User: The target is an alpha/beta superfamily hydrolase from Natrarchaeobaculum sulfurireducens, and the binder is a nanobody, numbered sequentially along its chain.

Target: MGYFGSSTGAAAALRAATHLQDDVAAVVSRGGRVDLASEVLEDVRAKTLFVVGGADSQVLALNREAAMRLSCEHDVHVVKDAGHRFEGPGELEEVADVATTWFAEAMT

Starting nanobody: QVQLVESGGGLVQAGGSLRLSCAASGFTVSIYDMAWYRQAPGKEREWVAAILFDSGSTKYADSVKGRFTISRDNAKNTVYLQMNSLKPEDTAVYYCYVVLYRSYWGQGTQVTVSA

Structure prediction before any mutation:
Amino acid sequence: MGYFGSSTGAAAALRAATHLQDDVAAVVSRGGRVDLASEVLEDVRAKTLFVVGGADSQVLALNREAAMRLSCEHDVHVVKDAGHRFEGPGELEEVADVATTWFAEAMT
Amino acid sequence: QVQLVESGGGLVQAGGSLRLSCAASGFTVSIYDMAWYRQAPGKEREWVAAILFDSGSTKYADSVKGRFTISRDNAKNTVYLQMNSLKPEDTAVYYCYVVLYRSYWGQGTQVTVSA
């Protein structure tokens, strides 16, 4: 099973992943307020990807900071010049591509 | 190209000290958050310490708090981990970590603490 969350939903996905004992293999956050789950980051075991816009400077800083606390296998993917909503050409496609790759690798 | 090179590991007796260095190239350490992680044989990698760029504040895992200090030297583009009062359970490969447009890890440096 994999979770995908955006904004505050990313924090909910991370919290839910720590409560489910058996089967969340991966979490992907898109432009996520992952800082709102800061107290559980070290407990996340699911393979976790943070996707964040390069022009979304406050959220980017929060995602970089949160990544410093994850103990699970994780990565961050910055979508160049993207804002919070990923409304530029090709930006949502890039999010979808990295998310599907992450889920596929985590479930093998 | 972005590169992180850890050094300063070795064999030390319990109670001893080591200072690890993470020399960075391809980016400027002063404008990014950076962290140390470690991985003991047969265990999951675990977070150890972080230094935040904008506040300069430092954070530590409970297991190392009071014994380890993360710092940086911006002129040398280098991050340090001063490890004091070392214990056998600190034995691990220590990795430097940064997020730029993606995660980057160093190759690691071995720390072995004998009883």

Expert: Every structure and binding effect discussed here is inferred by computation, not observed in an experiment.

User: The first step makes Y32W, M34V and L52V. Should this be considered a gain-of-binding variant?

Expert: No, it is predicted to lose binding heavily. In the starting binder, Tyr32 of CDR1 rests against target Arg64, Met34 grazes target Met68, and Leu52 of CDR2 meets target Glu65. The variant has no reliable pose. Tryptophan may be too bulky beside Arg64, but the mutations cannot be separated.

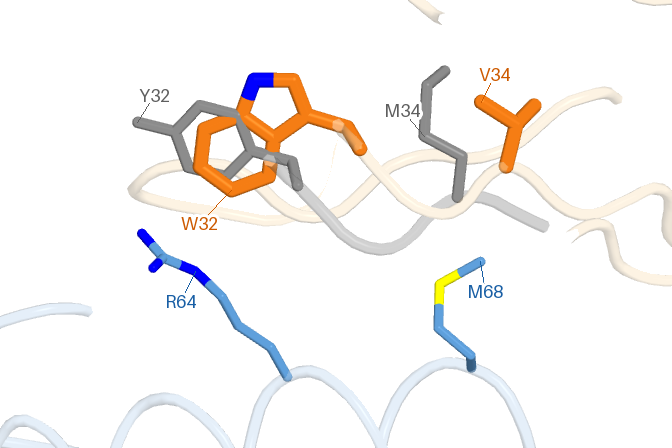
Y32W and M34V near target Arg64 and Met68, with old side chains gray, new ones orange and target residues blue. Here and below, any dashes link polar atoms that lie close in one sampled model; only those that persist from model to model count as bonds in the text.

User: Could K59T with V99I boost binding?

Expert: No, predicted binding falls sharply. The binder's Lys59 only brushes target Glu65 and Arg69, whereas its Val99, in CDR3, nestles against target Arg64, Met68 and Val76. Isoleucine's extra carbon might crowd that spot, though no dependable pose emerges to check.

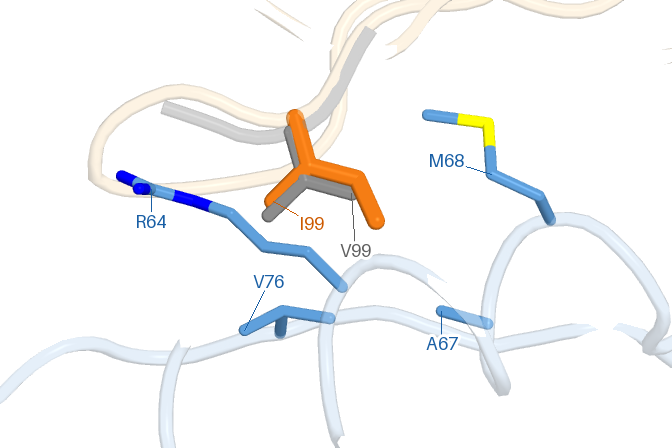
V99I with target Arg64, Ala67, Met68 and Val76.

User: Does the V29F, M34V, F53L variant represent an improvement?

Expert: No, predicted binding is about the same, so the starting design remains the incumbent. Binder positions 29 and 53 make no lasting target contact before or after, and Val34 skims target Met68 as methionine did. This tolerance suggests that M34V was not the main problem in the first step.

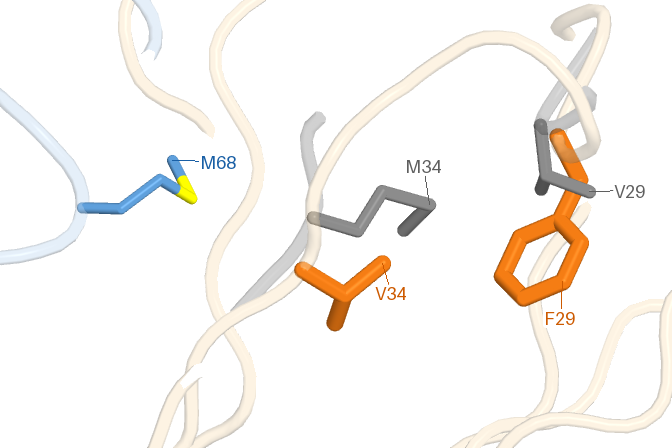
M34V and V29F with target Met68.

User: Categorise A35P with Y101G: affinity-enhancing, reducing or neutral.

Expert: Strongly affinity-reducing, by prediction. The incumbent's Ala35 sits against target Met68, and its Tyr101 touches target Val78 and pairs with it backbone to backbone. The variant finds no trustworthy pose. Proline could distort the binder's strand, and glycine could loosen CDR3.

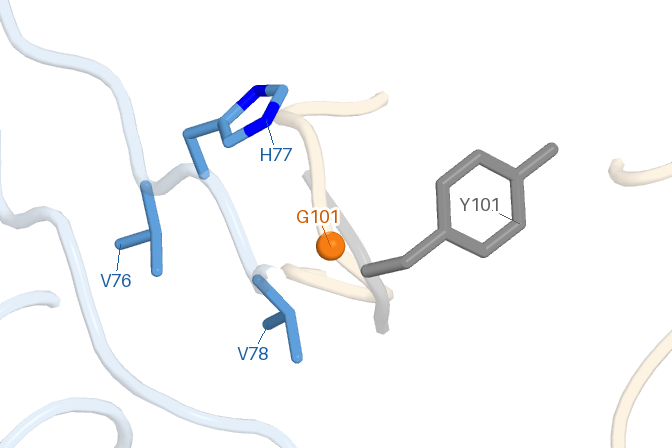
Y101G, laid onto the earlier pose, with target Val76, His77 and Val78.

User: How does binding shift, if at all, with V98T and L100I?

Expert: It shifts upward in the prediction, and this variant becomes the incumbent. Both CDR3 positions keep their roles: Thr98 grazes target Met68, and Ile100 hydrogen-bonds through its backbone to target Arg64. Elsewhere, binder Asp33 gains a hydrogen bond to the target's Glu65 backbone, while binder Ser103 loses one to the target's Val76 backbone. A subtle resettling of the loops may explain the gain.

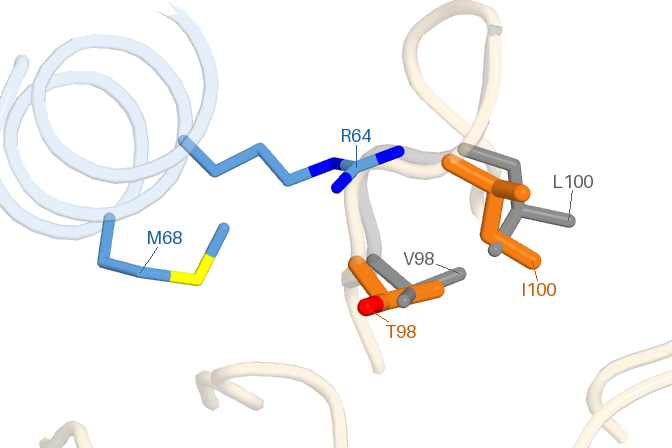
L100I and V98T with target Arg64 and Met68.

User: Is binding diminished by Y101W and R102Y?

Expert: Yes, the predicted loss is large. Binder Tyr101 makes the backbone pairing with target Val78, and binder Arg102 lightly touches target Asp75 and Val76. No convincing pose survives the change, perhaps because these bulky rings hinder CDR3 from lying along the target's strand.

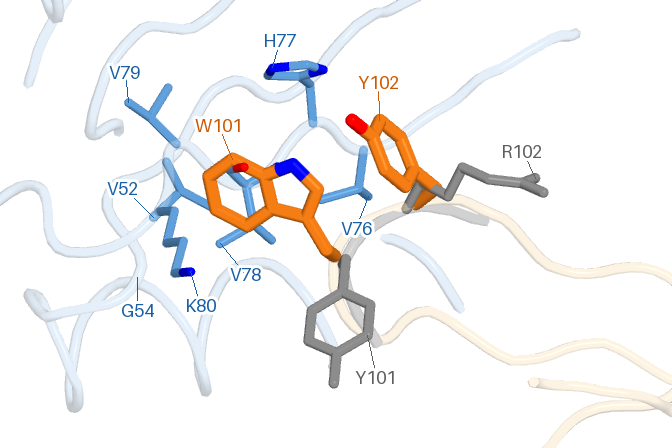
Y101W and R102Y, laid onto the earlier pose, with target residues including Val76, His77 and Val78.

User: Is D33N with R102N a gain-of-binding variant?

Expert: No, it is computed to lose a great deal of binding. Binder Asn33 still leans on target Met68 but lacks aspartate's hydrogen bond to the Glu65 backbone. Binder position 102 stays marginal. The lost bond is a plausible cause, though both mutations also remove a charge.

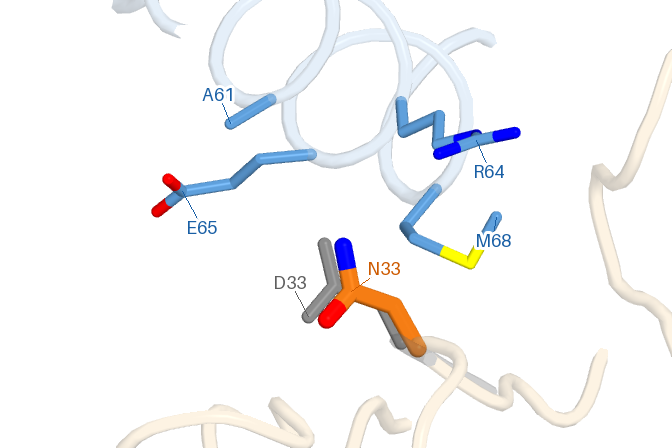
D33N with target Ala61, Arg64, Glu65 and Met68.

User: Could V99T and I100S strengthen the binder's hold?

Expert: No, they are expected to weaken it greatly. The incumbent's Val99 lies against target Arg64, Met68 and Val76, and its Ile100 backbone bonds to Arg64. The variant cannot be placed with confidence. Threonine keeps valine's shape but brings a hydroxyl to a largely greasy patch, and serine may support the loop less well.

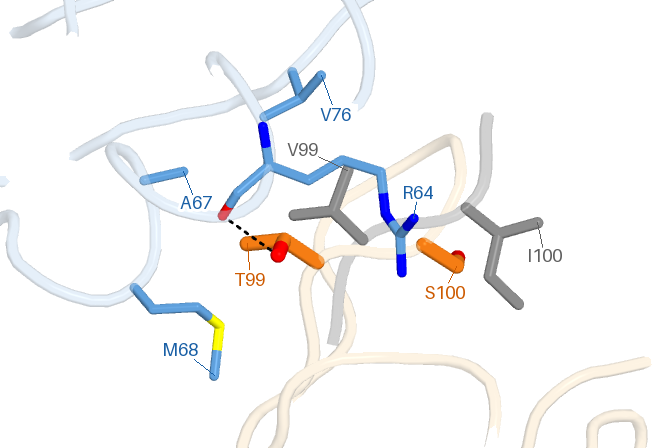
V99T and I100S with target Arg64, Ala67, Met68 and Val76.

User: Do V99P, R102E and S103P add up to an improvement?

Expert: No, they give a major predicted regression, with no settled pose. Besides Val99's packing, the incumbent has Ser103 hydrogen-bonding to target Asp75 through both backbone and side chain. Proline has neither a backbone NH nor a hydroxyl to offer, and the binder's new Glu102 could be repelled by Asp75.

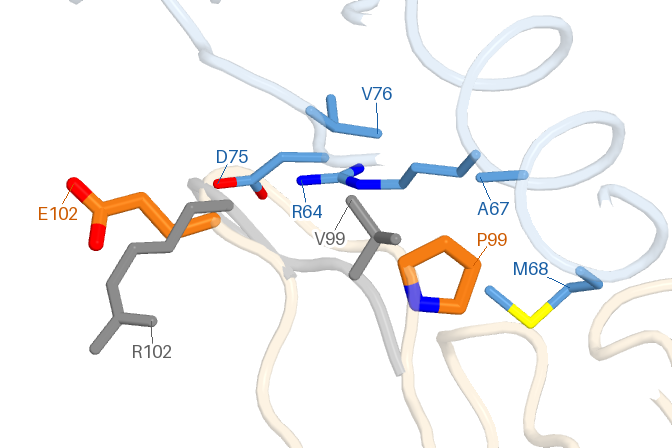
V99P and R102E, laid onto the earlier pose, with target Arg64, Ala67, Met68, Asp75 and Val76.

User: How would you categorise T98V with I100S?

Expert: As heavily affinity-reducing in the model. The binder's light touch on target Met68 from position 98 and its backbone bond to Arg64 from position 100 give way to an uncertain pose. Val98 was compatible with the starting interface, so suspicion falls on Ser100, which has now appeared in two poor variants.

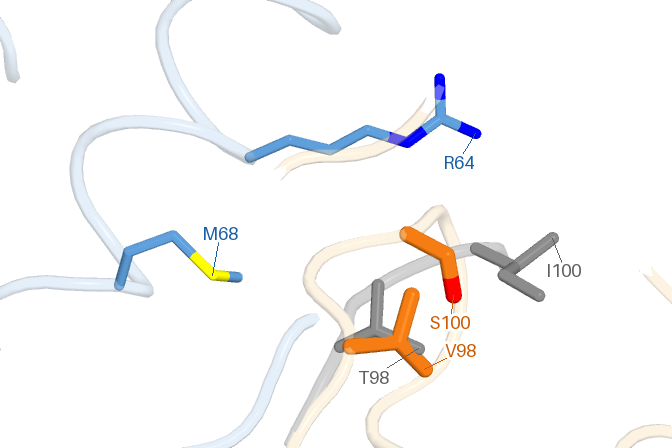
I100S and T98V, laid onto the earlier pose, with target Arg64 and Met68.

User: Which way, if any, does binding move with M34E, L52S and Y101D?

Expert: Predicted binding moves upward, making this the new incumbent. Binder Glu34 grazes target Met68 as before, Ser52 gives up leucine's contact with target Glu65, and Asp101 preserves the backbone pairing with target Val78. Binder Lys59 now rests against target Arg69. Neither Leu52 nor the Tyr101 ring appears essential, but the contacts do not show which mutation helps.

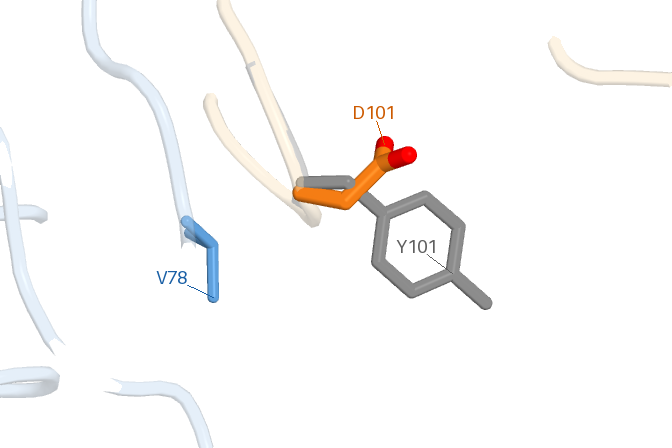
Y101D with target Val78.

User: Is binding diminished in the D33E, T98M variant?

Expert: Yes, severely, according to the prediction. Binder Glu33 keeps the contact with target Met68 but loses the hydrogen bond to the Glu65 backbone, while binder Met98 stays peripheral. Glutamate retains the charge, so aspartate's shorter reach may matter, although Met98 could contribute to the loss.

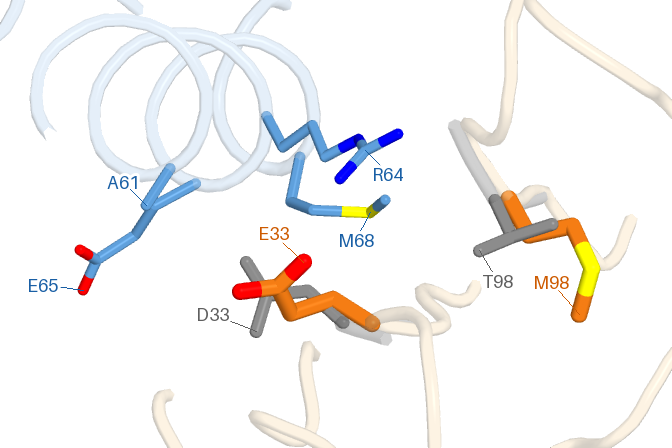
D33E and T98M with target Ala61, Arg64, Glu65 and Met68.

User: Should V99I with I100L count as a gain of binding?

Expert: No, it counts as a large predicted loss. Binder Ile99 reaches target Ala67 as well as valine's partners but drops its backbone bond to Arg64, while Leu100 keeps its own. The binder's Asp33 loses its bond to target Glu65, its Ala35 leaves Met68, and its Tyr37 trades a bond to the Ala67 backbone for one to His74. The larger residue at 99 may nudge the whole interface out of place.

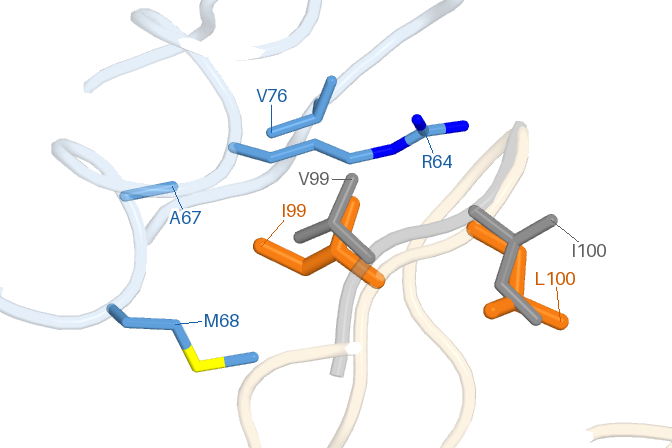
V99I and I100L with target Arg64, Ala67, Met68 and Val76.

User: Could Y32F and Y97F boost affinity?

Expert: No, computed affinity drops steeply, and no credible pose remains. The incumbent's Tyr32 lies against target Arg64, while its Tyr97 contacts target Ala67, Met68 and His74 and hydrogen-bonds to His74. Phenylalanine keeps each ring but lacks the hydroxyl, so losing the His74 bond is a reasonable suspect.

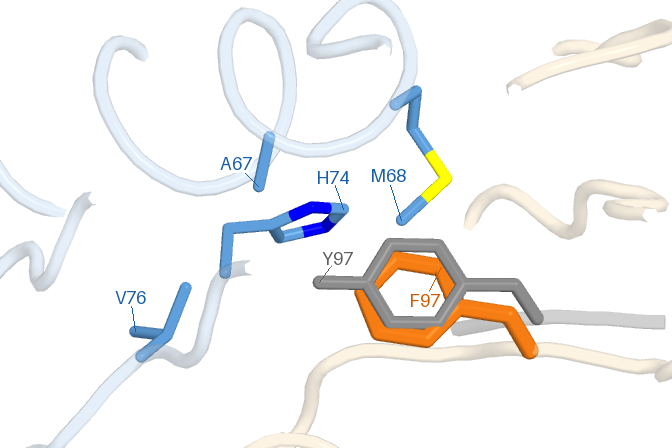
Y97F with target Ala67, Met68, His74 and Val76.

User: Is D101E with R102I an improvement?

Expert: No, it is a large regression in predicted binding. Binder Glu101 retains the backbone pairing with target Val78, and binder Ile102 brushes target His77 in addition to Asp75 and Val76. These nearly unchanged contacts do not explain the result.

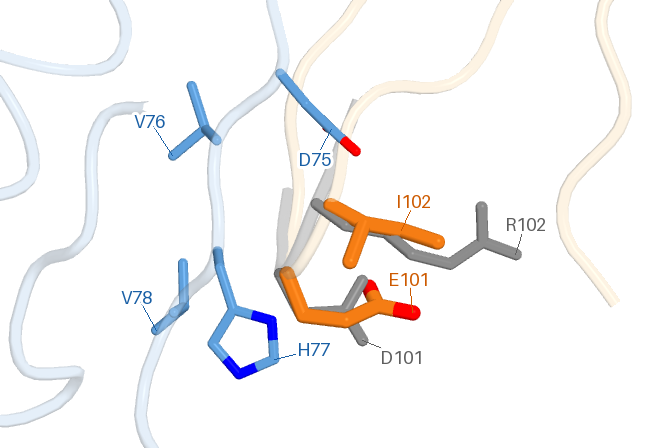
D101E and R102I with target Asp75, Val76, His77 and Val78.

User: Categorise the combination of D33Q, E34Q and V99I.

Expert: It is predicted to be strongly affinity-reducing. Binder Gln33 lacks the bond to the target's Glu65 backbone, and Gln34 still only skims Met68. Binder Ile99 again gains target Ala67 and loses its backbone bond to Arg64, while binder Tyr97 comes away from Ala67. Isoleucine may be displacing its neighbour, but Gln33 could be just as costly.

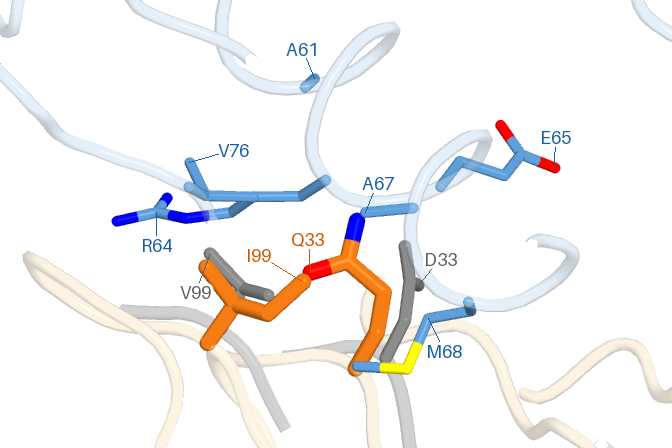
V99I and D33Q with target Ala61, Arg64, Glu65, Ala67, Met68 and Val76.

User: Can you tell me how binding shifts with Y32A and T98D?

Expert: It shifts far downward in the model, leaving no clear pose. Alanine removes the binder ring that rested on target Arg64, and aspartate puts a charge where binder Thr98 just reached the hydrophobic target Met68. Either could be responsible.

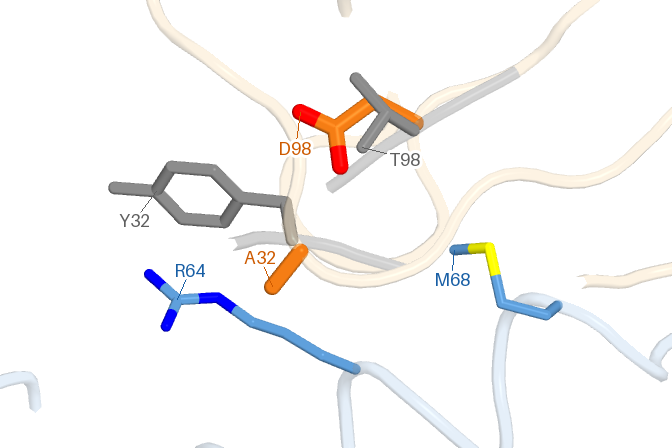
Y32A and T98D, laid onto the earlier pose, with target Arg64 and Met68.

User: Do K59S and S103T diminish binding?

Expert: Yes, predicted binding falls, though less drastically. Binder Ser59 loses the contact with target Arg69, and relieving that like-charge pairing brings no net benefit here. Binder Thr103 keeps the bonds to target Asp75 but lacks the one to the Val76 backbone, which Ser103 had regained in the incumbent. The binder's Asp33 bond to Glu65 and Val99 contact with Met68 also disappear, apparently outweighing new contacts from its Tyr97 to target Ala67 and its Asp101 to Val78.

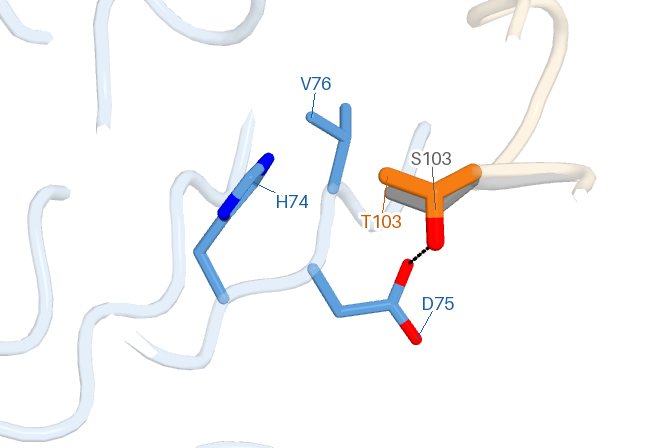
S103T with target His74, Asp75 and Val76.

User: Is K59E, I100Y, R102M a gain-of-binding variant?

Expert: No, it suffers a heavy predicted loss. Glutamate at binder position 59 might be expected to suit target Arg69 better than lysine does, yet no reliable pose forms. Tyr100, at a position that bonds to target Arg64, or Met102, beside target Asp75 and Val76, could mask any benefit.

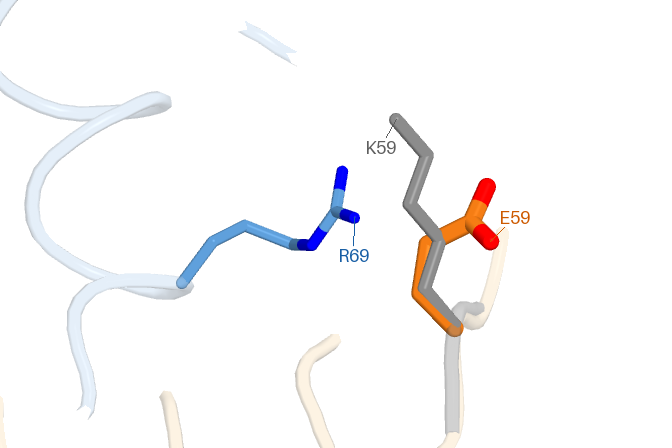
K59E, laid onto the earlier pose, with target Arg69.

User: Which design comes out best overall?

Expert: The one carrying M34E, L52S, V98T, L100I and Y101D. It is predicted to bind far better than the starting nanobody, with a confidently modelled interface.

Final nanobody: QVQLVESGGGLVQAGGSLRLSCAASGFTVSIYDEAWYRQAPGKEREWVAAISFDSGSTKYADSVKGRFTISRDNAKNTVYLQMNSLKPEDTAVYYCYTVIDRSYWGQGTQVTVSA

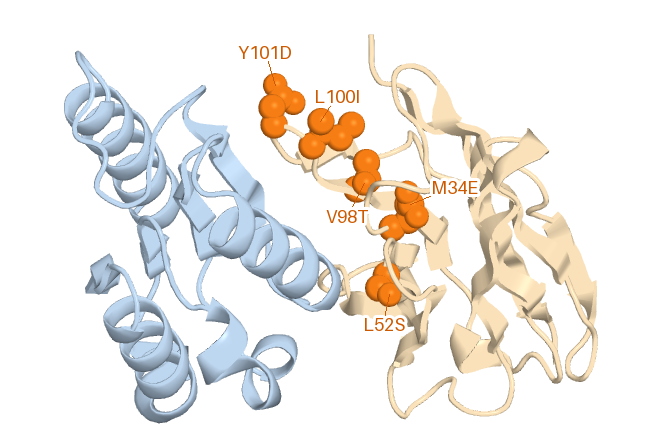
The whole final complex, with the target pale blue, the binder pale orange and side chains that differ from the start as orange spheres.

User: What does this target want from a binder?

Expert: The predictions favor a close fit around the target's helix at Arg64 to Arg69 and along its strand from His74 to Val78. Target Met68 is central, surrounded by the binder's short Asp33, small Ala35, aromatic Tyr97 and compact, hydrophobic Val99. Aspartate at 33 also bonds to the Glu65 backbone, and tyrosine at 97 offers a hydroxyl to His74.

Target Arg64 takes the ring of binder Tyr32 and backbone bonds from Val99 and Ile100. Along the strand, the models favor a small hydroxyl residue, Ser103, facing Asp75, and a backbone pairing with Val78 that works with aspartate or tyrosine at 101. The binder's framework aromatics, never mutated here, complete the site: Tyr37 bonds to the backbone of target Ala67, Met68 and Leu70, Trp47 covers Glu42 and Arg69, and Trp105 meets His74.

The predictions argue against replacing the binder's Tyr32, Asp33, Tyr97 or Val99, even conservatively, and against serine at 100 or proline in the contact segments. Changes to its Lys59 or Arg102 also appear only in poorer variants, whereas positions 29, 34, 52 and 53 look more forgiving. Since every step combines mutations, these preferences for individual positions remain inferences.